# Designing a nanobody against TusB

The target is TusB, a subunit of a sulfurtransferase complex from Gammaproteobacteria.

Target sequence: MAVLHILSNPDAAASCLASMADGDALLILGDGAFALANLVPPERSGVIAQDALDRGIALSEGVDRLSYANFVEWVVAYRSSVSWT

The binder is a 118-residue nanobody, numbered sequentially along its chain rather than by an antibody scheme.

Starting design: QVQLVEYGGGSVQAGGYLRLSCVASGSTSSINAMGWYRQAPGKERELVASIDLYGNTYYADSVKGRFTISRDNAKNTVYLQMNSLKPEDTAVYYCAALSMGGPVKLYWGQGTQVTVSS

In silico complex, binder last:
């Protein structure tokens, strides 16, 4: 079963990545965007683009750019989620 | 903790228009996005349009240029203006709200029927 991992605390990034199984997805939002500089993004990963831009963080090619308007689709697609705060 | 109530569904002829509204109540300060899904008989539910706290919008390709989502900042209400309606737009339309105030959660309205006859 695929799990949506929601990363809002950049200090939790290593633990989050270590707990992800094949087919899981990563969404980065809020202060989690500070982790982008030091993480190798999983195959299914996204970031709330405006949260990153508000923090001056450049967006990489390995991470889908989302708005909260289309993040809704990710929440629907993954019936369980884990928040890393 | 969030309740959603839809208004404005009904029956129209092809080429007509309808305007849906969805009023959110409860813990509305935690809502980061609101929008509309639809489900036609025998089909999967699909996202039609959404709008977020930053003002970003999303539209399904099948409705771009015909449907417009907007919000009333003062009332936690979103509107879906549906123009140039086609029979394939016939579905139950559900309001949805994405809450981020604790656990990430989608809240759903009860749905309103839209029927477009040819």
């Amino acid at each position: 079963m695929a799990v949506l991992h929601i990363l809002s605390n950049p200090d939790a990034a290593a633990s989050c990545l270590a707990s992800m199984a094949d087919g899981d997805a990563l969404l980065i939002l809020g202060d989690g965007a500070f982790a982008l500089a030091n993480l190798v993004p999983p195959e299914r990963s996204g970031v709330i683009a405006q949260d990153a831009l508000d923090r001056g963080i450049a967006l990489s090619e390995g991470v889908d750019r989302l708005s909260y308007a289309n993040f809704v689709e990710w929440v629907v697609a993954y019936r369980s989620s884990v928040s890393w705060t | 903790q969030v309740q959603l109530v839809e208004y404005g569904g009904g029956s129209v002829q092809a080429g007509g228009y309808l305007r849906l509204s969805c009023v959110a109540s409860g813990s509305t300060s935690s809502i980061n996005a609101m929008g509309w899904y639809r489900q036609a008989p025998g089909k999967e539910r699909e996202l039609v349009a959404s709008i977020d706290l930053y003002g970003n919008t999303y539209y399904a390709d099948s409705v771009k240029g015909r449907f417009t989502i907007s919000r009333d900042n003062a009332k936690n209400t979103v509107y879906l203006q549906m123009n140039s309606l086609k029979p394939e737009d016939t579905a139950v339309y559900y309001c949805a709200a994405l809450s981020m105030g604790g656990p990430v959660k989608l809240y759903w309205g009860q749905g309103t029927q839209v029927t477009v006859s040819s």

The site is mostly helical, centred on the target's Tyr68, Ala69, Phe71, Val72, Val75 and Val76, with the strand residues Ile6 and Leu29 alongside. The binder meets it with its three variable loops (CDR1, CDR2 and CDR3) and part of its framework.

All structures and binding effects here are computed, not measured. Each trial makes replacements in the binder and compares the variant with the parent, the best design up to that point.

## Trial 1: p.Ser50Thr, p.Leu98Ile and p.Met100Phe

Assuming the binder acquires these replacements, the complex is predicted to be less stable. In CDR2, Thr50 keeps serine's hydrogen bond to the backbone of target Ala69 and also reaches Val72. In CDR3, Ile98 trades target Phe71 for Val75, while Phe100 keeps methionine's partners. Binder Val104 gains a backbone hydrogen bond to target Ser83 but leaves Phe71, and binder Leu106 leaves Val72. The lost packing may outweigh the gains.

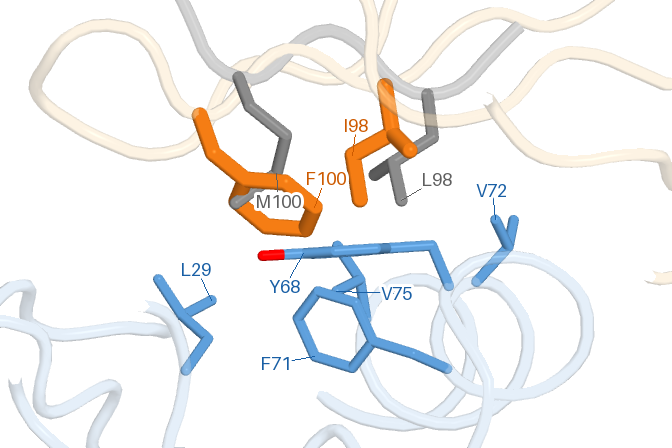
p.Met100Phe and p.Leu98Ile near target Leu29, Tyr68, Phe71, Val72 and Val75, with old side chains gray, new ones orange and target residues blue. Dashes in these pictures mark polar contacts in a single prediction; the text goes by what most predictions agree on, which may be fewer bonds.

## Trial 2: p.Asn32Leu, p.Leu53Lys and p.Asn56Asp

Judged against the parent, this variant's modelled hold is looser. Leu32 in CDR1 and Lys53 in CDR2 still touch target Tyr68, and Asp56 still touches Ser67. The binder's Val104 bonds to target Ser83, but its Met100 loses Tyr68 and Phe71. That loss or the new charges could be responsible.

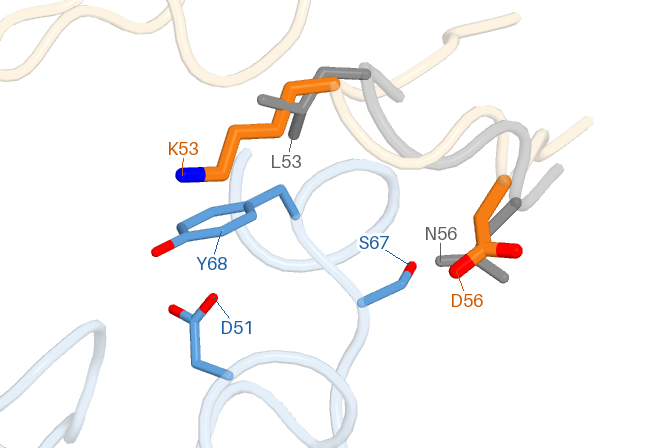
p.Asn56Asp and p.Leu53Lys beside target Asp51, Ser67 and Tyr68.

## Trial 3: p.Met100Phe

Per the model, p.Met100Phe alone probably lowers affinity greatly. Methionine lies against target Leu29, Tyr68 and Phe71, whereas the variant cannot be placed reliably. In this parent, a rigid ring may struggle to fit where a flexible chain does.

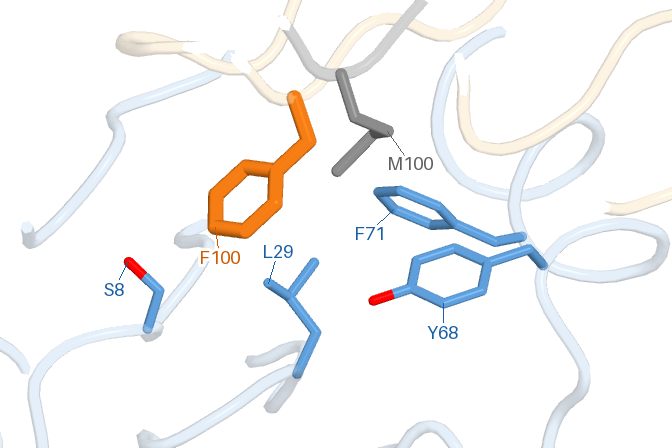
p.Met100Phe with target Ser8, Leu29, Tyr68 and Phe71.

## Trial 4: p.Asn32Leu and p.Leu98Ile

With this pair, the complex is expected to be less stable. Leu32 stays on target Tyr68, Ile98 adds Val75 to Phe71 and Val72, and the bond from binder Val104 to Ser83 appears. However, binder Met100 loses Tyr68 and Phe71, and binder Leu106 loses Val72. A replacement can gain contact while its neighbours give some up.

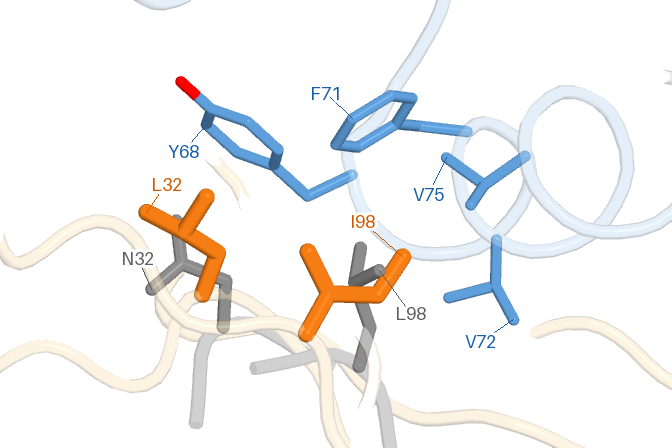
p.Leu98Ile and p.Asn32Leu with target Tyr68, Phe71, Val72 and Val75.

## Trial 5: p.Leu98Ile and p.Pro103Gly

Against the parent, the predicted hold is far looser, and the binder's position becomes uncertain. Leu98 meets target Phe71 and Val72 in the parent, while Pro103 has no consistent partner. Proline restricts a backbone and glycine frees it, so CDR3 may lose its shape, though this pairing cannot isolate the cause.

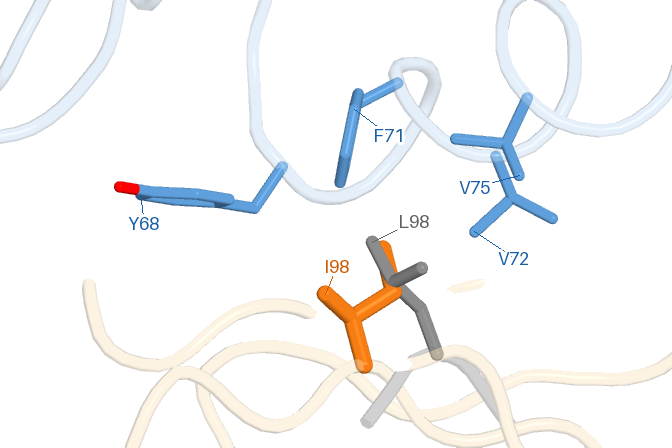
p.Leu98Ile among target Tyr68, Phe71, Val72 and Val75.

## Trial 6: p.Asp52Thr and p.Leu53Arg

The model suggests that these CDR2 replacements sharply lower affinity. The parent's Asp52 hydrogen-bonds to the backbone of target Tyr68 and Ala69, and its Leu53 rests against Tyr68. No dependable arrangement emerges for the variant. Threonine may fail to reproduce those bonds, and arginine adds bulk and charge next door.

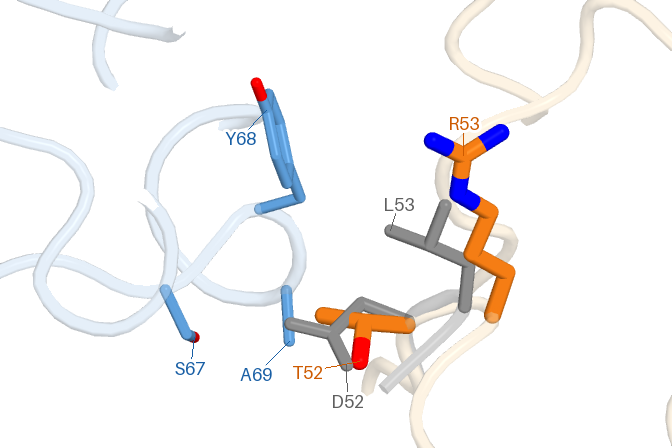
p.Asp52Thr and p.Leu53Arg laid onto the parent's pose, near target Ser67, Tyr68 and Ala69.

## Trial 7: p.Tyr54Thr

If the binder takes p.Tyr54Thr, the computed complex is much less stable. This CDR2 tyrosine touches target Gln50 and Tyr68 and hydrogen-bonds to target Asp51. The variant's placement is unresolved, plausibly because threonine has a hydroxyl but lacks the ring's reach and surface.

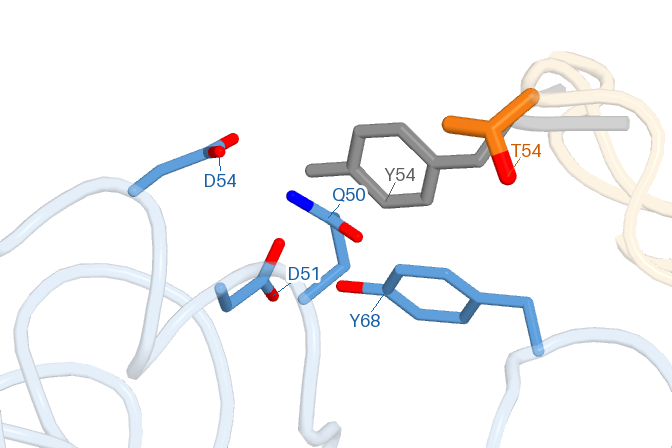
p.Tyr54Thr laid onto the parent's pose, near target Gln50, Asp51, Asp54 and Tyr68.

## Trial 8: p.Leu53Tyr

Compared with the parent, the p.Leu53Tyr variant has a looser predicted hold. Tyrosine touches target Tyr68 just as leucine does, so the larger side chain finds no new partner. The contacts do not explain the decline.

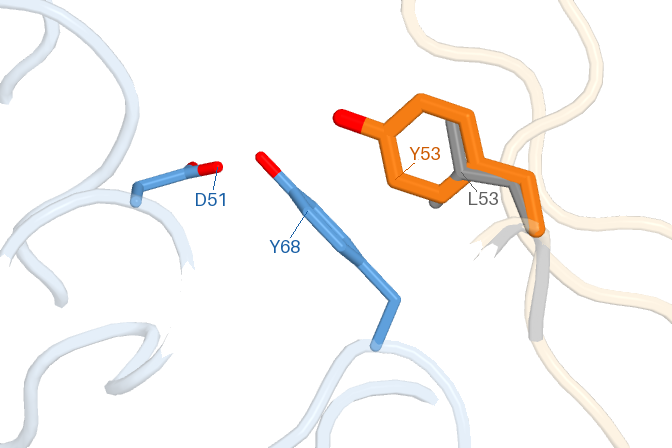
p.Leu53Tyr beside target Asp51 and Tyr68.

## Trial 9: p.Asp52Ser

Per the model, p.Asp52Ser probably cuts affinity severely, leaving no trustworthy binding geometry. This time position 52 changes alone. Aspartate's carboxylate can accept hydrogen bonds from neighbouring backbone amides, and a short, neutral serine is presumably a poor substitute at target Tyr68 and Ala69.

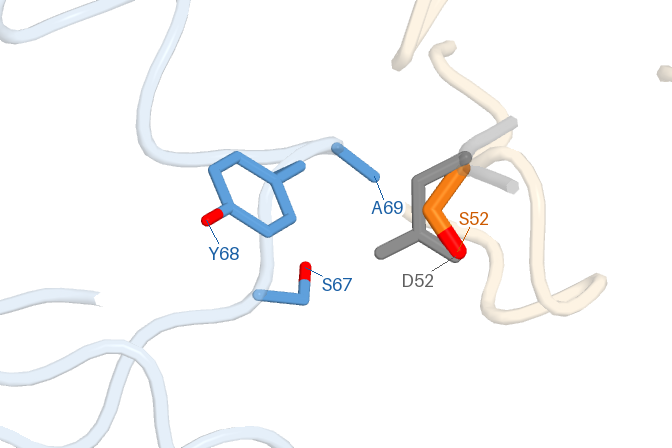
p.Asp52Ser laid onto the parent's pose, near target Ser67, Tyr68 and Ala69.

## Trial 10: p.Ser50Thr and p.Tyr58Asp

Assuming the binder acquires both, the complex is predicted to be more stable. Thr50 keeps the bond to target Ala69 and adds Val72, presumably through its extra methyl. In CDR2, Tyr58 only grazes target Ala69 and Asn70, whereas Asp58 settles against Ala69. Binder Tyr37 gains packing with target Glu73, while binder Leu106 loses Val72. Either replacement could supply the benefit, and both pass into the new parent.

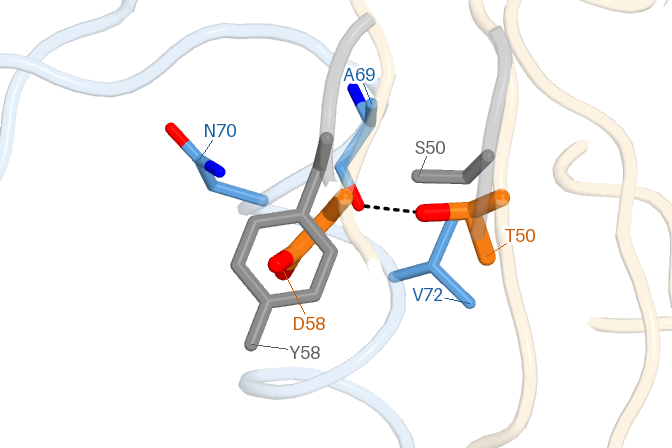
p.Ser50Thr and p.Tyr58Asp with target Ala69, Asn70 and Val72.

## Trial 11: p.Asp58Val

Judged against this new parent, the p.Asp58Val variant's modelled hold is firmer. Valine keeps target Ala69 and adds Asn70. A compact nonpolar group likely suits alanine's methyl better than a charge, which is costly to shield from water. Val58 is carried forward.

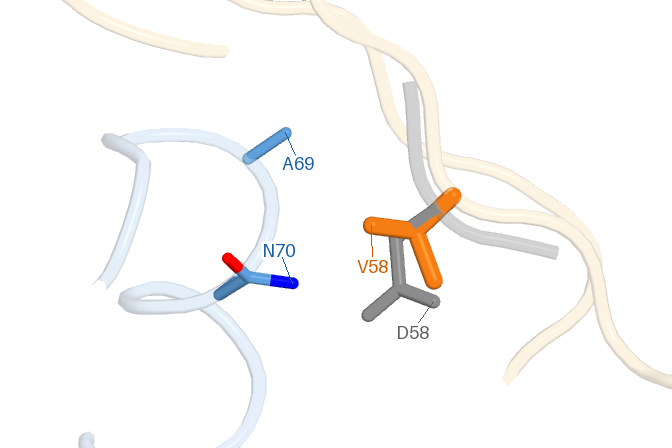
p.Asp58Val against target Ala69 and Asn70.

## Trial 12: p.Met100Phe

In the model, p.Met100Phe probably lowers affinity in this parent. The ring keeps target Leu29 and Tyr68 but loses Phe71, and binder Leu53 comes away from Tyr68. Binder Val104 gains its bond to Ser83, apparently too little to compensate.

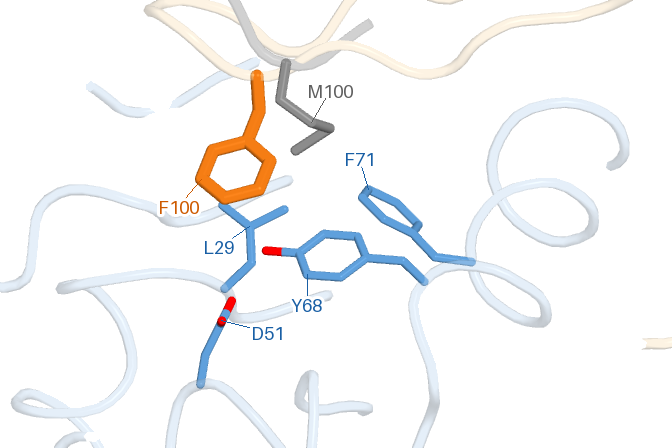
p.Met100Phe with target Leu29, Asp51, Tyr68 and Phe71.

## Trial 13: p.Thr50Asp, p.Ile51Asp and p.Leu106Gln

With these replacements, the complex is expected to be far less stable and has no well-defined arrangement. In the parent, Thr50 meets target Ala69 and Val72, Ile51 only brushes Ala69, and Leu106 in CDR3 covers Val75. Charged and polar groups probably suit these nonpolar partners badly, and Asp51 might also disturb the binder's own fold.

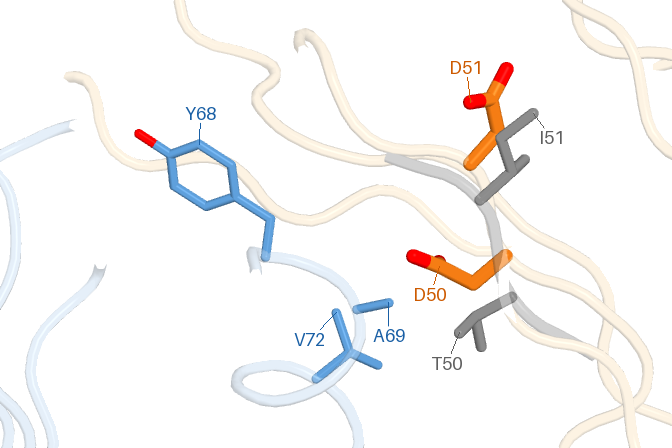
p.Thr50Asp and p.Ile51Asp near target Tyr68, Ala69 and Val72.

## Trial 14: p.Asn32Leu

Next to the parent, the p.Asn32Leu variant's predicted hold is about the same. Leucine touches target Tyr68, as asparagine does. The binder's Val104 bonds to Ser83 and its Leu106 gains Val76, but its Met100 loses Tyr68 and Phe71. These shifts may roughly cancel, and the parent is kept.

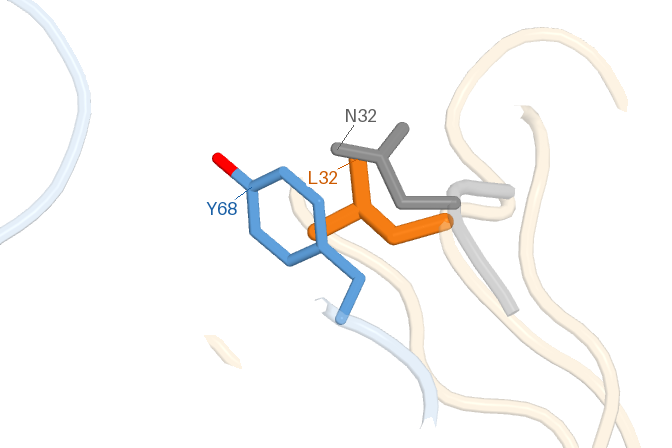
p.Asn32Leu against target Tyr68.

## Trial 15: p.Val58Asp and p.Met100Phe

Per the model, this pair probably lowers affinity steeply, and the binder's location is left in doubt. It replaces both the valine on target Ala69 and Asn70 and the methionine on Leu29, Tyr68 and Phe71. The milder result of trial 12 differs only in having Val58, which again argues for valine over aspartate.

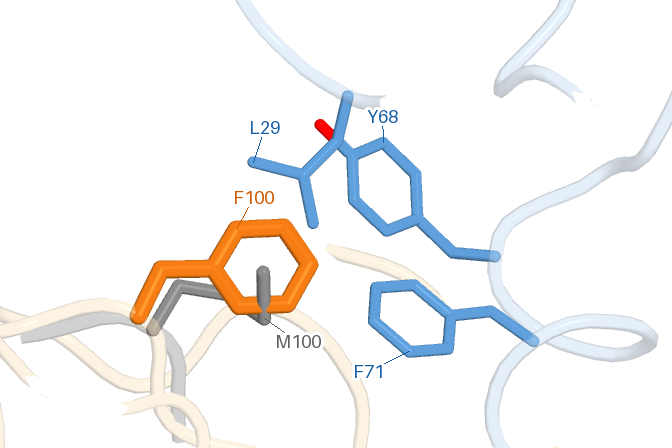
p.Met100Phe among target Leu29, Tyr68 and Phe71.

## Trial 16: p.Asn32Leu, p.Asp52Met and p.Leu53Gly

Should the binder acquire all three, the computed complex is much less stable and cannot be positioned with certainty. Each original residue touches target Tyr68. Methionine cannot match aspartate's backbone hydrogen bonds, and glycine removes a side chain altogether. Since p.Asn32Leu alone changes little, the CDR2 replacements are the likelier cause.

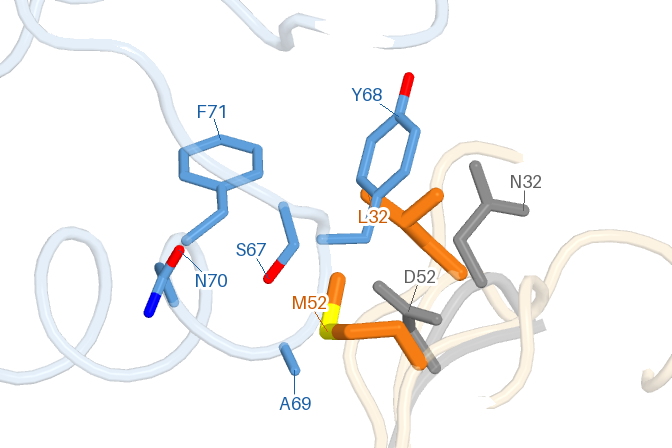
p.Asp52Met and p.Asn32Leu laid onto the parent's pose, near target Ser67, Tyr68, Ala69, Asn70 and Phe71.

## Trial 17: p.Thr50Val

Against the parent, the p.Thr50Val variant's modelled hold is neither clearly firmer nor looser. Valine has threonine's shape and keeps target Ala69 and Val72, but loses the hydrogen bond. Binder Ala33 also leaves target Tyr68. Shape may therefore matter more here than the hydroxyl. Thr50 stays.

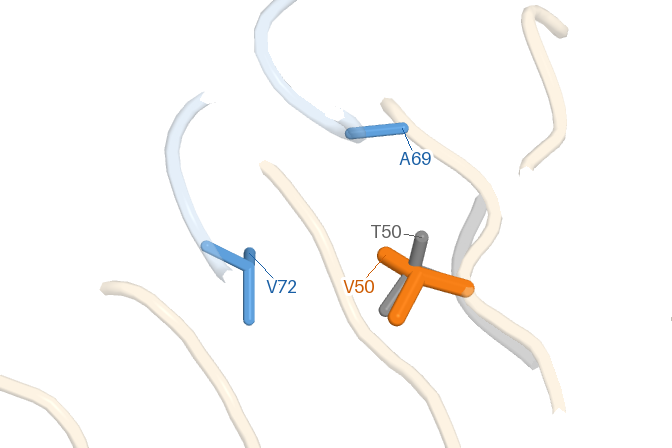
p.Thr50Val with target Ala69 and Val72.

## Trial 18: p.Asn32Leu, p.Leu98Ile and p.Met100Phe

The model indicates that together these probably boost affinity. Leu32 stays on target Tyr68, and Ile98 adds Val75 while keeping Phe71 and Val72. Phe100 leaves Tyr68 and Phe71 to lie against Ser8 and Leu29. Binder Val104 bonds to Ser83, and binder Leu106 gains Val76.

In this same parent, p.Asn32Leu alone is neutral and p.Met100Phe alone is unfavorable, while p.Leu98Ile is untested alone. The combination may let the ring find a better seat, but no single replacement can take the credit. All three are carried forward.

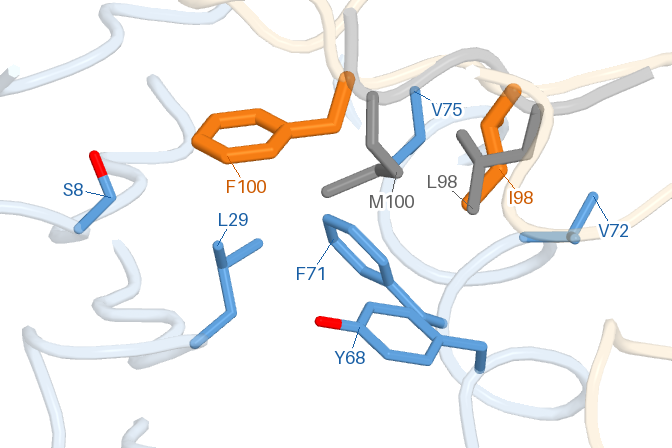
p.Leu98Ile and p.Met100Phe with target Ser8, Leu29, Tyr68, Phe71, Val72 and Val75.

## Trial 19: p.Gly102Asp

Assuming the binder acquires p.Gly102Asp, the complex is predicted to be less stable. Gly102 in CDR3 only skims target Thr85, whereas aspartate makes fuller contact, so the contacts alone do not explain the result. The loop may need glycine's flexibility, or the charge may be unwelcome near the end of the target chain.

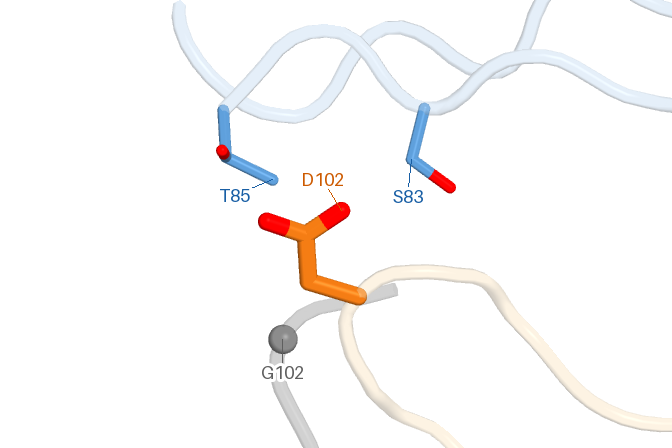
p.Gly102Asp near target Ser83 and Thr85.

## The resulting design

The best design overall comes from trial 18. Relative to the start, it carries p.Asn32Leu, p.Ser50Thr, p.Tyr58Val, p.Leu98Ile and p.Met100Phe. It is predicted to bind far better, and its interface is modelled with confidence.

Final design: QVQLVEYGGGSVQAGGYLRLSCVASGSTSSILAMGWYRQAPGKERELVATIDLYGNTVYADSVKGRFTISRDNAKNTVYLQMNSLKPEDTAVYYCAAISFGGPVKLYWGQGTQVTVSS

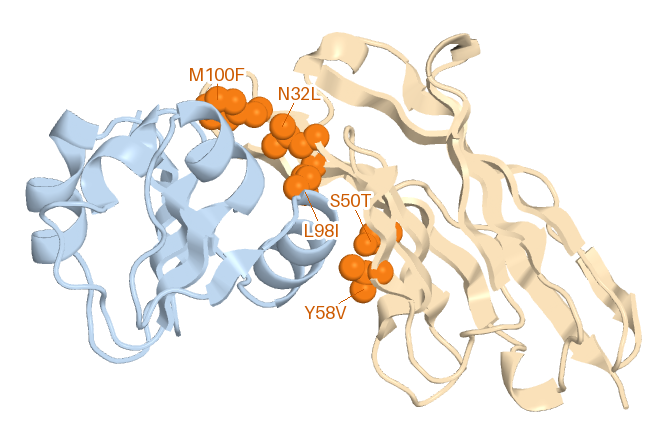
The whole final complex, with the target pale blue, the binder pale orange and side chains that differ from the start as orange spheres.

## What TusB wants from a binder

Around target Tyr68 and Ala69, the predictions favor keeping CDR2's Asp52 for its backbone hydrogen bonds, with leucine at binder position 53 and tyrosine at 54. They also favor small branched side chains nearby: threonine or valine at 50 and valine at 58.

Over target Phe71, Val72, Val75 and Val76, they favor a nonpolar cover, supplied by the binder's Ile98, Val104 and Leu106 and its framework residues Tyr37 and Trp108. Phenylalanine at binder position 100, facing target Ser8 and Leu29, is favored only in company with Leu32 and Ile98, on a parent carrying Thr50 and Val58.

The predictions argue against replacing the binder's Asp52, shrinking its Tyr54 or putting aspartate at its position 102. Less certainly, since these changes come in groups, they disfavor charged or strongly polar side chains at binder positions 50, 51 and 106, and the loss of Pro103. Finally, extra contact does not guarantee better predicted binding, so each replacement needs judging together with its neighbours.